Client: The target is a phage tail assembly protein from Shinella, shown here as what may be one domain of it. The binder is a 90-residue helical minibinder.
Target sequence: MASKQFKLSVPVTVDGTTYEILHIRALRFGDLESLFGAKNEIEAMKILLARLADVPQAVISSLEIDDVGQLLGGLGDDAQKIADRLPG
Starting binder sequence: SRRREADELFILFLELVAAIEQGREEEAERIVERMERIIRRLLREGEAEEAAREFRREFRRAFRAYRENPSGYVLLFLLFIRILRRIYRQ

Backbone model:
Amino acid sequence: MASKQFKLSVPVTVDGTTYEILHIRALRFGDLESLFGAKNEIEAMKILLARLADVPQAVISSLEIDDVGQLLGGLGDDAQKIADRLPG
Amino acid sequence: SRRREADELFILFLELVAAIEQGREEEAERIVERMERIIRRLLREGEAEEAAREFRREFRRAFRAYRENPSGYVLLFLLFIRILRRIYRQ
């Protein structure tokens, strides 16, 4: 339910839709498994971010690199919540 | 188990990102040391040393740049995903 808003420094337009803010949901255990099916680590990262933001991968591919870094930096906030939900 | 250690490695990485964001250098270094030990246990010896060395190098780059250059997380995250994928495939 709760999501974080990340305002893009440079808006991106994909297939006629312009994205100025991405809404990133919290990581879930199942999101990590998508990292292993991708062709390489770059594709894996795009798949993960696209899933969390609920946007096409092309949106992630079009982001300024600093905006990608800010999205990744925000993932640290989820650490305690994920640690509390791990089995075992 | 390999799975539980890989899960711990991921949690440590997220904690590392948080420590970098907060500028907590001593905490970040301790997290990296724990991650390096897990990497060395889970990867083949030759791959493990190279991966640990690369990871620490990219960690230091990201830590130095964290306020002014968020793109530093991109390389650190990509390297971490690569390490996880290698662990998963072994």
Where on the target does the binder sit?

Consultant: It lies on a mostly helical surface. The target's Phe29, Leu32, Leu35, Met45, Val68, Leu72, Ile82 and Leu86 offer greasy contact, Gly69, Gly73 and Gly76 leave little side chain in the way, and Glu33, Glu41, Asp66 and Asp77 add negative charge. The binder meets this surface with its helices 1 and 4. Every structure and every effect on binding discussed here is computed by a prediction model, not measured in a laboratory.

Client: Start with helix 1. What does the mutant with leucine in place of Arg3 and threonine in place of Ala18 do?

Consultant: It is expected to be a weaker binder than the parent sequence, which stays unchanged. Arg3 forms a salt bridge with the target's Glu33; Leu3 finds no lasting partner. Ala18 rests against the target's Gly76, and Thr18 adds a side-chain hydrogen bond to that glycine's backbone. Losing the charge pair may outweigh the new bond, though the two substitutions are not separated.

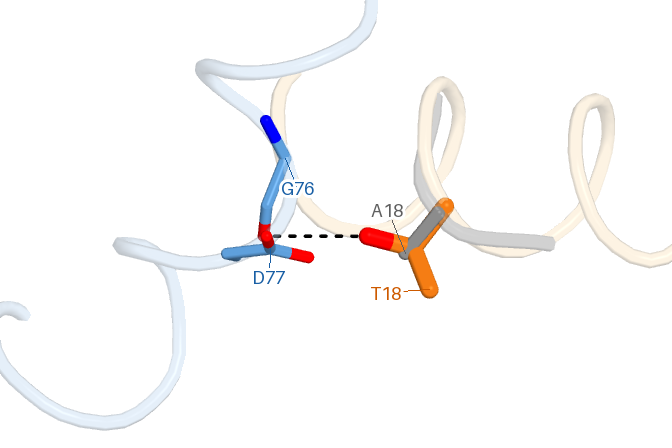
Close-up of threonine in place of Ala18, with the old side chain gray, the new one orange, and the target's Gly76 and Asp77 blue. Each close-up shows one of several predicted models, with close polar atoms joined by dashes; the text goes by what most predictions agree on, which may be fewer bonds.

Client: And on helix 4, leucine in place of Ile81 with threonine in place of Arg85?

Consultant: Computed binding goes down sharply, so neither is kept. The Arg85 side chain hydrogen-bonds to the backbone of the target's Leu35, Ala38 and Lys39 and lies along Asn40. Thr85 only grazes Leu35, probably because it is too short to do the same work. Leu81 keeps the target's Glu41 and Met45 but trades Leu35 for Ala44. The pair is tested only together.

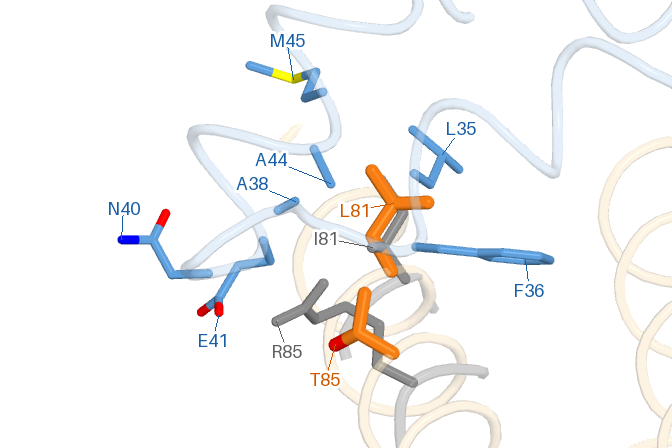
Close-up of leucine in place of Ile81 and threonine in place of Arg85, near the target's Leu35, Phe36, Ala38, Asn40, Glu41, Ala44 and Met45.

Client: What about lysine in place of Glu21 and leucine in place of Phe77?

Consultant: This mutant underperforms the parent sequence in silico by a wide margin. Lys21 stays against the target's Gly73 and gains a salt bridge with Asp77, yet that does not rescue the pair. Phe77 touches the target's Leu72 and Leu75; Leu77 holds Leu72, reaches Met45 and loses Leu75. The smaller, non-aromatic side chain may fill this greasy patch less well. The parent remains as it was.

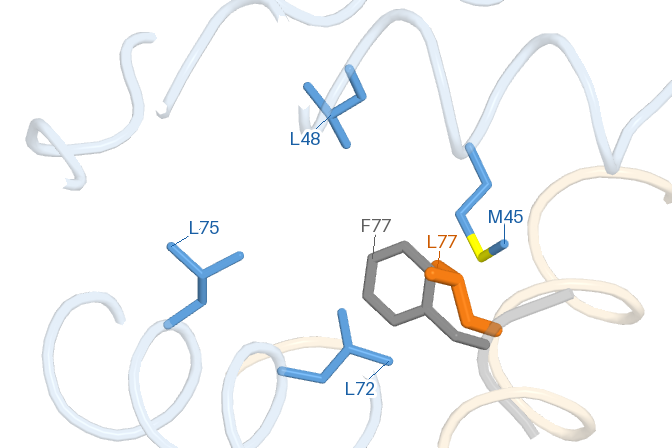
Close-up of leucine in place of Phe77, near the target's Met45, Leu48, Leu72 and Leu75.

Client: Now valine in place of Ile11, with glutamine in place of Arg89?

Consultant: Both are predicted to be tolerated, with no real change and nothing carried forward. Val11 keeps all of Ile11's neighbors on the target, Ile82, Ala83 and Leu86, plausibly because the two side chains are so alike. Arg89 only brushes the target's Phe36 and Ala38, so Gln89 has little to lose.

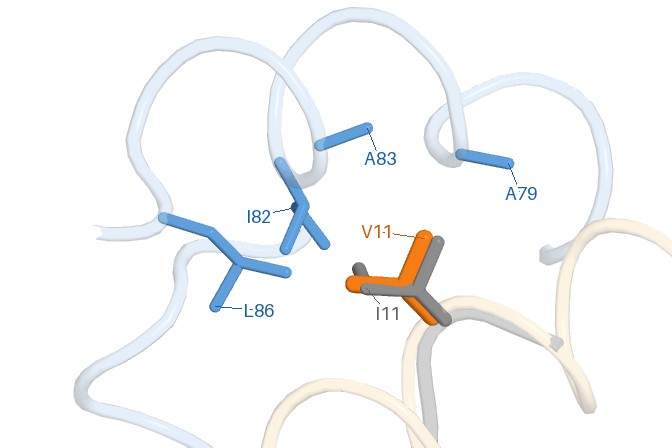
Close-up of valine in place of Ile11, near the target's Ala79, Ile82, Ala83 and Leu86.

Client: Methionine in place of Asp7, on its own?

Consultant: Computed binding holds level, and the parent sequence keeps Asp7. The aspartate lies against the target's Leu86, whereas Met7 turns to Phe29 and Leu32. Methionine suits those greasy residues, but the contact brings no predicted gain.

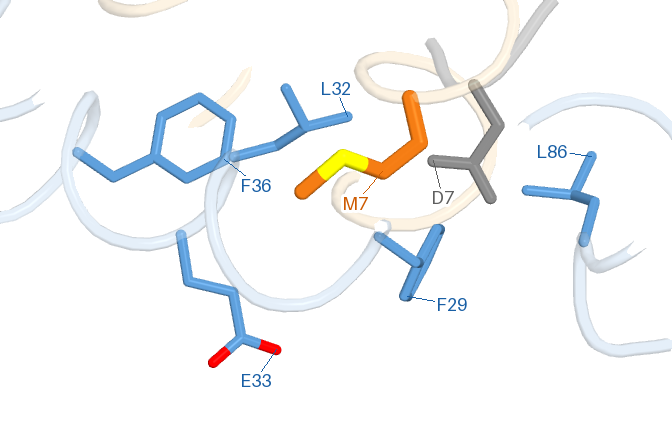
Close-up of methionine in place of Asp7, near the target's Phe29, Leu32, Glu33, Phe36 and Leu86.

Client: Aspartate in place of Glu15, together with phenylalanine in place of Pro70 at the start of helix 4?

Consultant: The mutant is predicted to bind worse, and the parent stands. Position 15 hardly meets the target with either acid. Phe70 keeps Pro70's contacts with the target's Gly69 and Gln70 and even adds a backbone hydrogen bond to Asp66. Elsewhere, Arg3 loses its salt bridge with the target's Glu33, which may contribute to the decline.

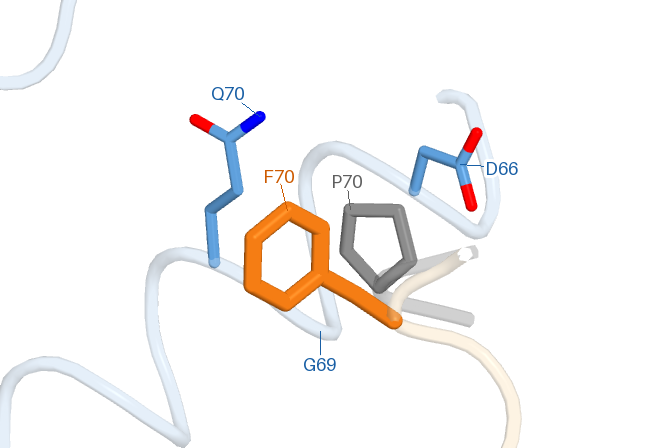
Close-up of phenylalanine in place of Pro70, near the target's Asp66, Gly69 and Gln70.

Client: Valine in place of Asp7 and methionine in place of Val74?

Consultant: The combination is predicted to be severely damaging, and it is dropped. Val7 shifts from the target's Leu86 to Phe29 and Leu32, much as the tolerated Met7 does. Met74 touches the same residues as Val74: Met45, Ile65, Val68 and Leu72. The contacts therefore do not explain the fall. The longer methionine may fit poorly in that enclosed spot, but Val7 is not tested alone.

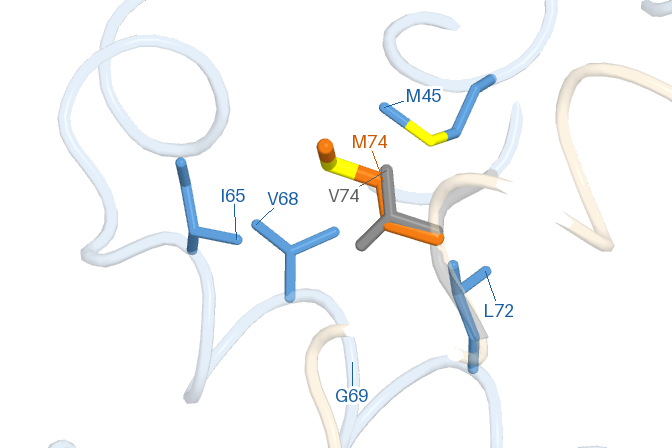
Close-up of methionine in place of Val74, near the target's Met45, Ile65, Val68, Gly69 and Leu72.

Client: Staying on helix 4, glycine in place of Ser71 and tryptophan in place of Phe77?

Consultant: This mutant outperforms the parent sequence in silico, and both substitutions enter the parent. Ser71 leans on the target's Ile65; Gly71 instead makes a backbone hydrogen bond to Asp66. Trp77 keeps Phe77's contacts with Leu72 and Leu75 and adds Met45, as its larger aromatic surface would allow. How the gain divides between them is unknown.

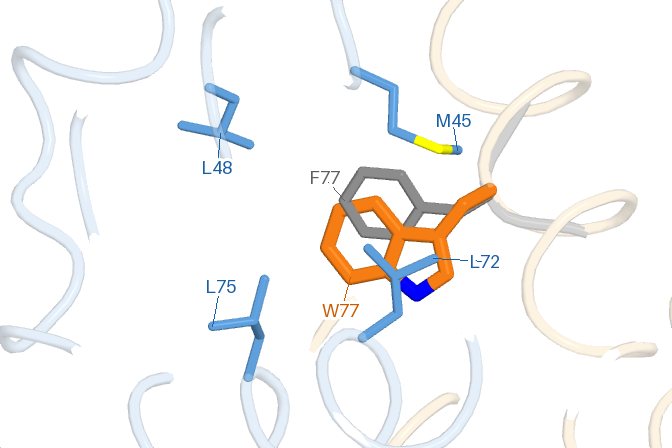
Close-up of tryptophan in place of Phe77, near the target's Met45, Leu48, Leu72 and Leu75.

Client: With Gly71 and Trp77 in the parent, what do asparagine in place of Leu78 and methionine in place of Tyr88 do?

Consultant: They are expected to make a weaker binder, so the parent keeps Leu78 and Tyr88. Leu78 sits among the target's Glu41, Ile42 and Met45, while Asn78 retains only Glu41. A polar side chain is a poor match for the greasy pair it leaves. Met88 still touches the target's Phe36, as Tyr88 does, though its share of the loss is not isolated.

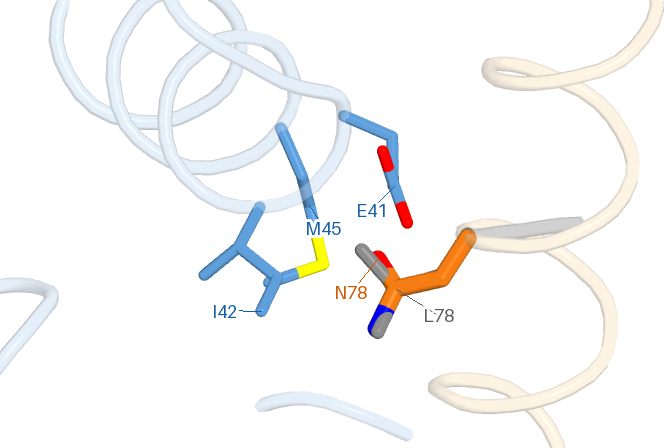
Close-up of asparagine in place of Leu78, near the target's Glu41, Ile42 and Met45.

Client: Histidine in place of Arg4, near the start of helix 1?

Consultant: The substitution is predicted to be advantageous, and His4 joins the parent sequence. The reason is not visible: neither Arg4 nor His4 holds a lasting contact with the target.

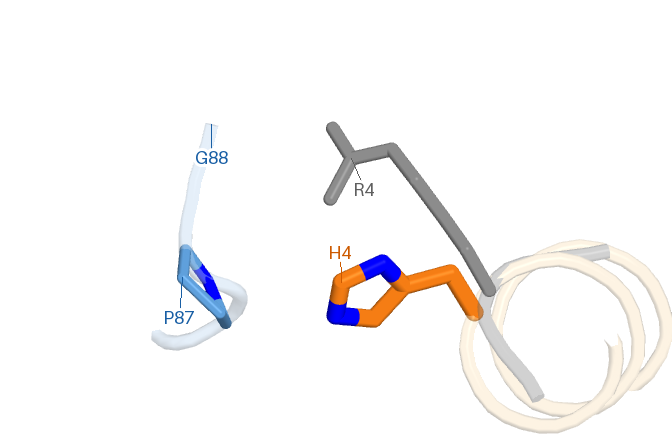
Close-up of histidine in place of Arg4, near the target's Pro87 and Gly88.

Client: In that parent, methionine in place of Asp7 with valine in place of Phe10?

Consultant: Computed binding falls steeply, and the parent does not change. Met7 adds the target's Leu32 and Phe36 to the Phe29 contact that Asp7 already has. Phe10 spans the target's Leu27 and Leu32, but Val10 reaches only Leu32. Since Met7 alone is tolerated in the earlier parent, the smaller side chain at position 10 is the likelier cause, though not a proven one.

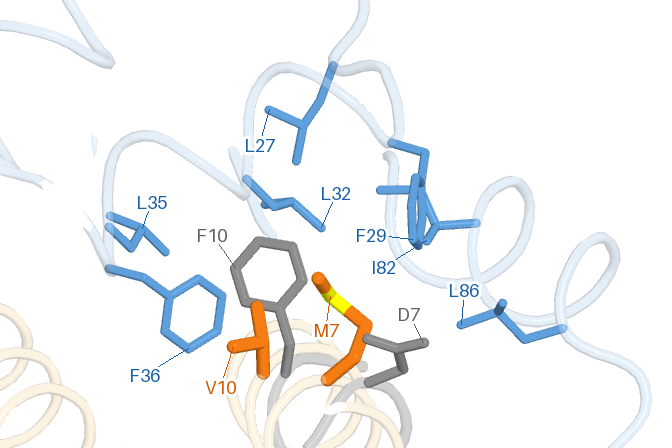
Close-up of methionine in place of Asp7 and valine in place of Phe10, near the target's Leu27, Phe29, Leu32, Leu35, Phe36, Ile82 and Leu86.

Client: Lysine in place of Arg3 and phenylalanine in place of Ile11?

Consultant: The mutant is predicted to bind worse, so both original residues stay. Lys3 keeps the positive charge, yet the salt bridge with the target's Glu33 disappears. Ile11 lightly touches Ala79, Ile82 and Leu86 in this parent; Phe11 settles against Ala79 alone. Its bulk may suit the site less well, but the two effects cannot be told apart.

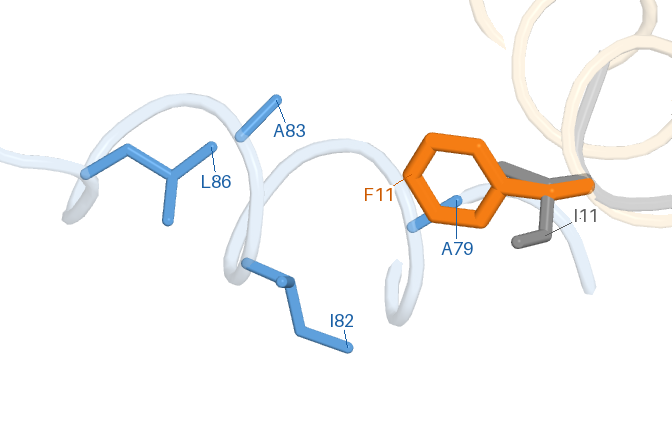
Close-up of phenylalanine in place of Ile11, near the target's Ala79, Ile82, Ala83 and Leu86.

Client: Alanine in place of Gly71, as a single substitution?

Consultant: It is predicted to be damaging, and Gly71 remains. The glycine's backbone hydrogen bond to the target's Asp66 is lost, and Ala71 touches Ile65 instead. Even one added methyl group seems unwelcome here, perhaps because it costs that bond.

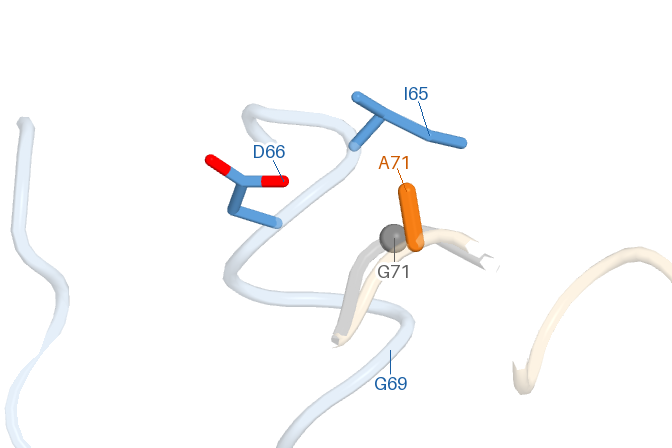
Close-up of alanine in place of Gly71, near the target's Ile65, Asp66 and Gly69.

Client: Methionine in place of Tyr73 and histidine in place of Tyr88?

Consultant: Together they are expected to give a stronger binder, and both enter the parent sequence. Tyr73 lies over the target's Gly69 and Gly73; Met73 keeps both and adds Leu72, a natural partner for a flexible, greasy side chain. His88 stays against the target's Phe36, as Tyr88 does. The gain belongs to the pair.

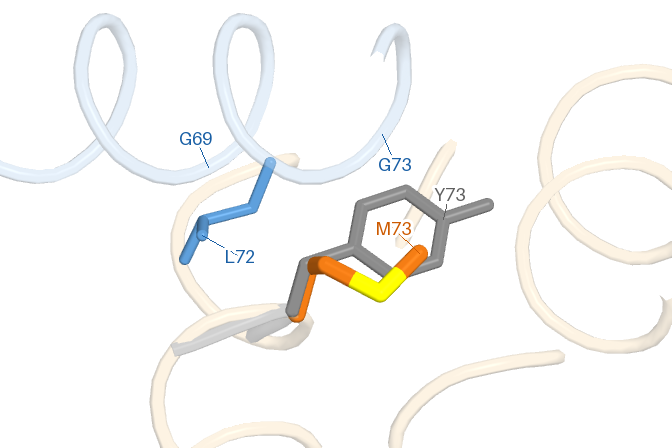
Close-up of methionine in place of Tyr73, near the target's Gly69, Leu72 and Gly73.

Client: Then phenylalanine in place of His88?

Consultant: This mutant underperforms the parent in silico, so His88 stays. Both side chains are aromatic and both touch the target's Phe36, so that contact does not explain the drop. The binder's Tyr66 also loses the target's Gly73, but whether that matters is unclear.

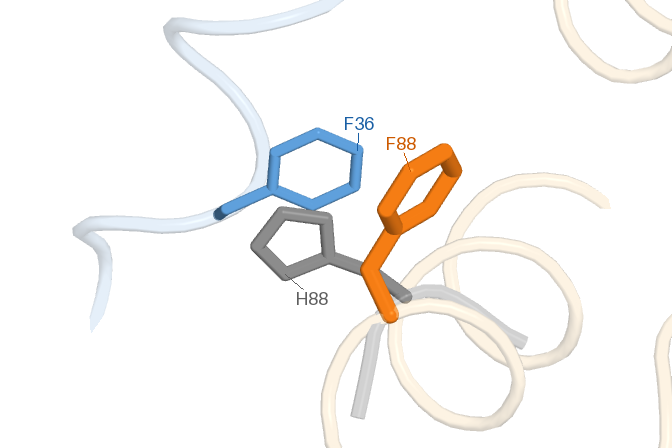
Close-up of phenylalanine in place of His88, near the target's Phe36.

Client: Phenylalanine in place of Ala6, with methionine in place of Asp7?

Consultant: Computed binding is essentially unchanged, and neither is adopted. Ala6 has no lasting contact, while Phe6 reaches the target's Phe29 and Phe36. Met7 keeps Asp7's contacts with Phe29 and Leu86. The extra greasy contact earns no predicted benefit.

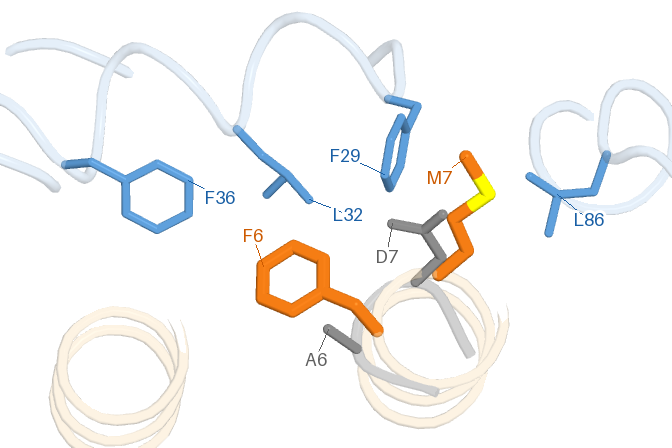
Close-up of phenylalanine in place of Ala6 and methionine in place of Asp7, near the target's Phe29, Leu32, Phe36 and Leu86.

Client: Valine in place of Ile11, this time alone?

Consultant: It makes no appreciable difference in the predictions, and the parent retains Ile11. Val11 again keeps the target's Ile82, Ala83 and Leu86, consistent with its similar shape and greasiness.

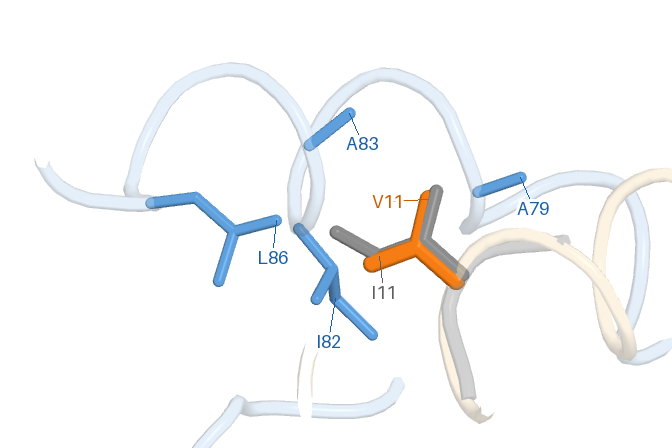
Close-up of valine in place of Ile11, near the target's Ala79, Ile82, Ala83 and Leu86.

Client: And arginine in place of His4, which restores the starting residue?

Consultant: The reversal is predicted to be neutral, and His4 stays. His4 only skims the target's Pro87, and Arg4 has no lasting contact. The earlier advantage of histidine therefore may depend on the rest of the sequence, or may be less secure than it looks.

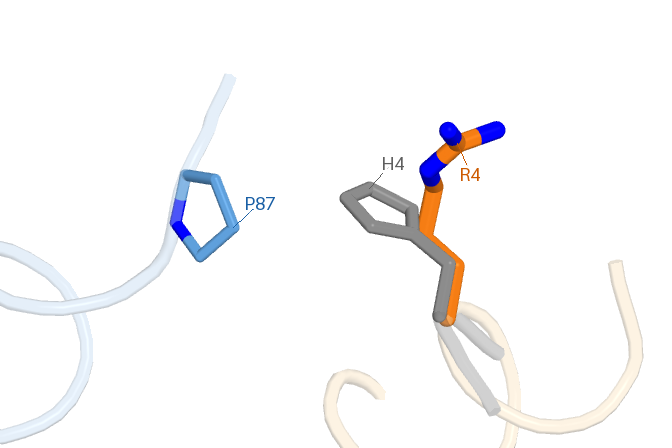
Close-up of arginine in place of His4, near the target's Pro87.

Client: Which design stands at the end?

Consultant: The last parent sequence, carrying His4, Gly71, Met73, Trp77 and His88. It is expected to be a far stronger binder than the starting design.
Final binder sequence: SRRHEADELFILFLELVAAIEQGREEEAERIVERMERIIRRLLREGEAEEAAREFRREFRRAFRAYRENPGGMVLLWLLFIRILRRIHRQ

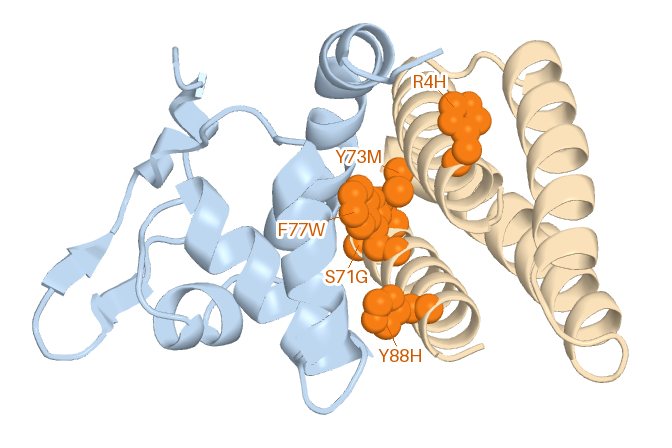
The whole final complex, with the target pale blue, the binder pale orange, and the side chains that differ from the start as orange spheres.

Client: What, then, does this target want from a binder?

Consultant: On helix 4, the predictions favor greasy side chains at 73, 74, 77, 78 and 81. Large, aromatic tryptophan looks best at 77, while valine at 74 and leucine at 78 are safer kept, though the evidence there comes from paired substitutions. Position 71 wants glycine, and even alanine is predicted to hurt. Position 85 appears to need arginine's long, hydrogen-bonding side chain, again with the doubt of a pair. At 88, histidine is favored over phenylalanine, for reasons the contacts leave open.

On helix 1, arginine at 3 suits the target's Glu33; both replacements accompany predicted losses, each alongside another change. Phenylalanine at 10 looks worth keeping. Position 11 accepts isoleucine or valine, but phenylalanine is doubtful. Position 7 tolerates methionine, and position 4 gives no firm rule.

What to avoid is trimming the large side chains at 10 and 77, putting a polar one at 78, or giving up the charge pair at 3. Nor is added contact a goal in itself: new greasy contacts at 6 and 7, and a new salt bridge at 21, come with no predicted gain.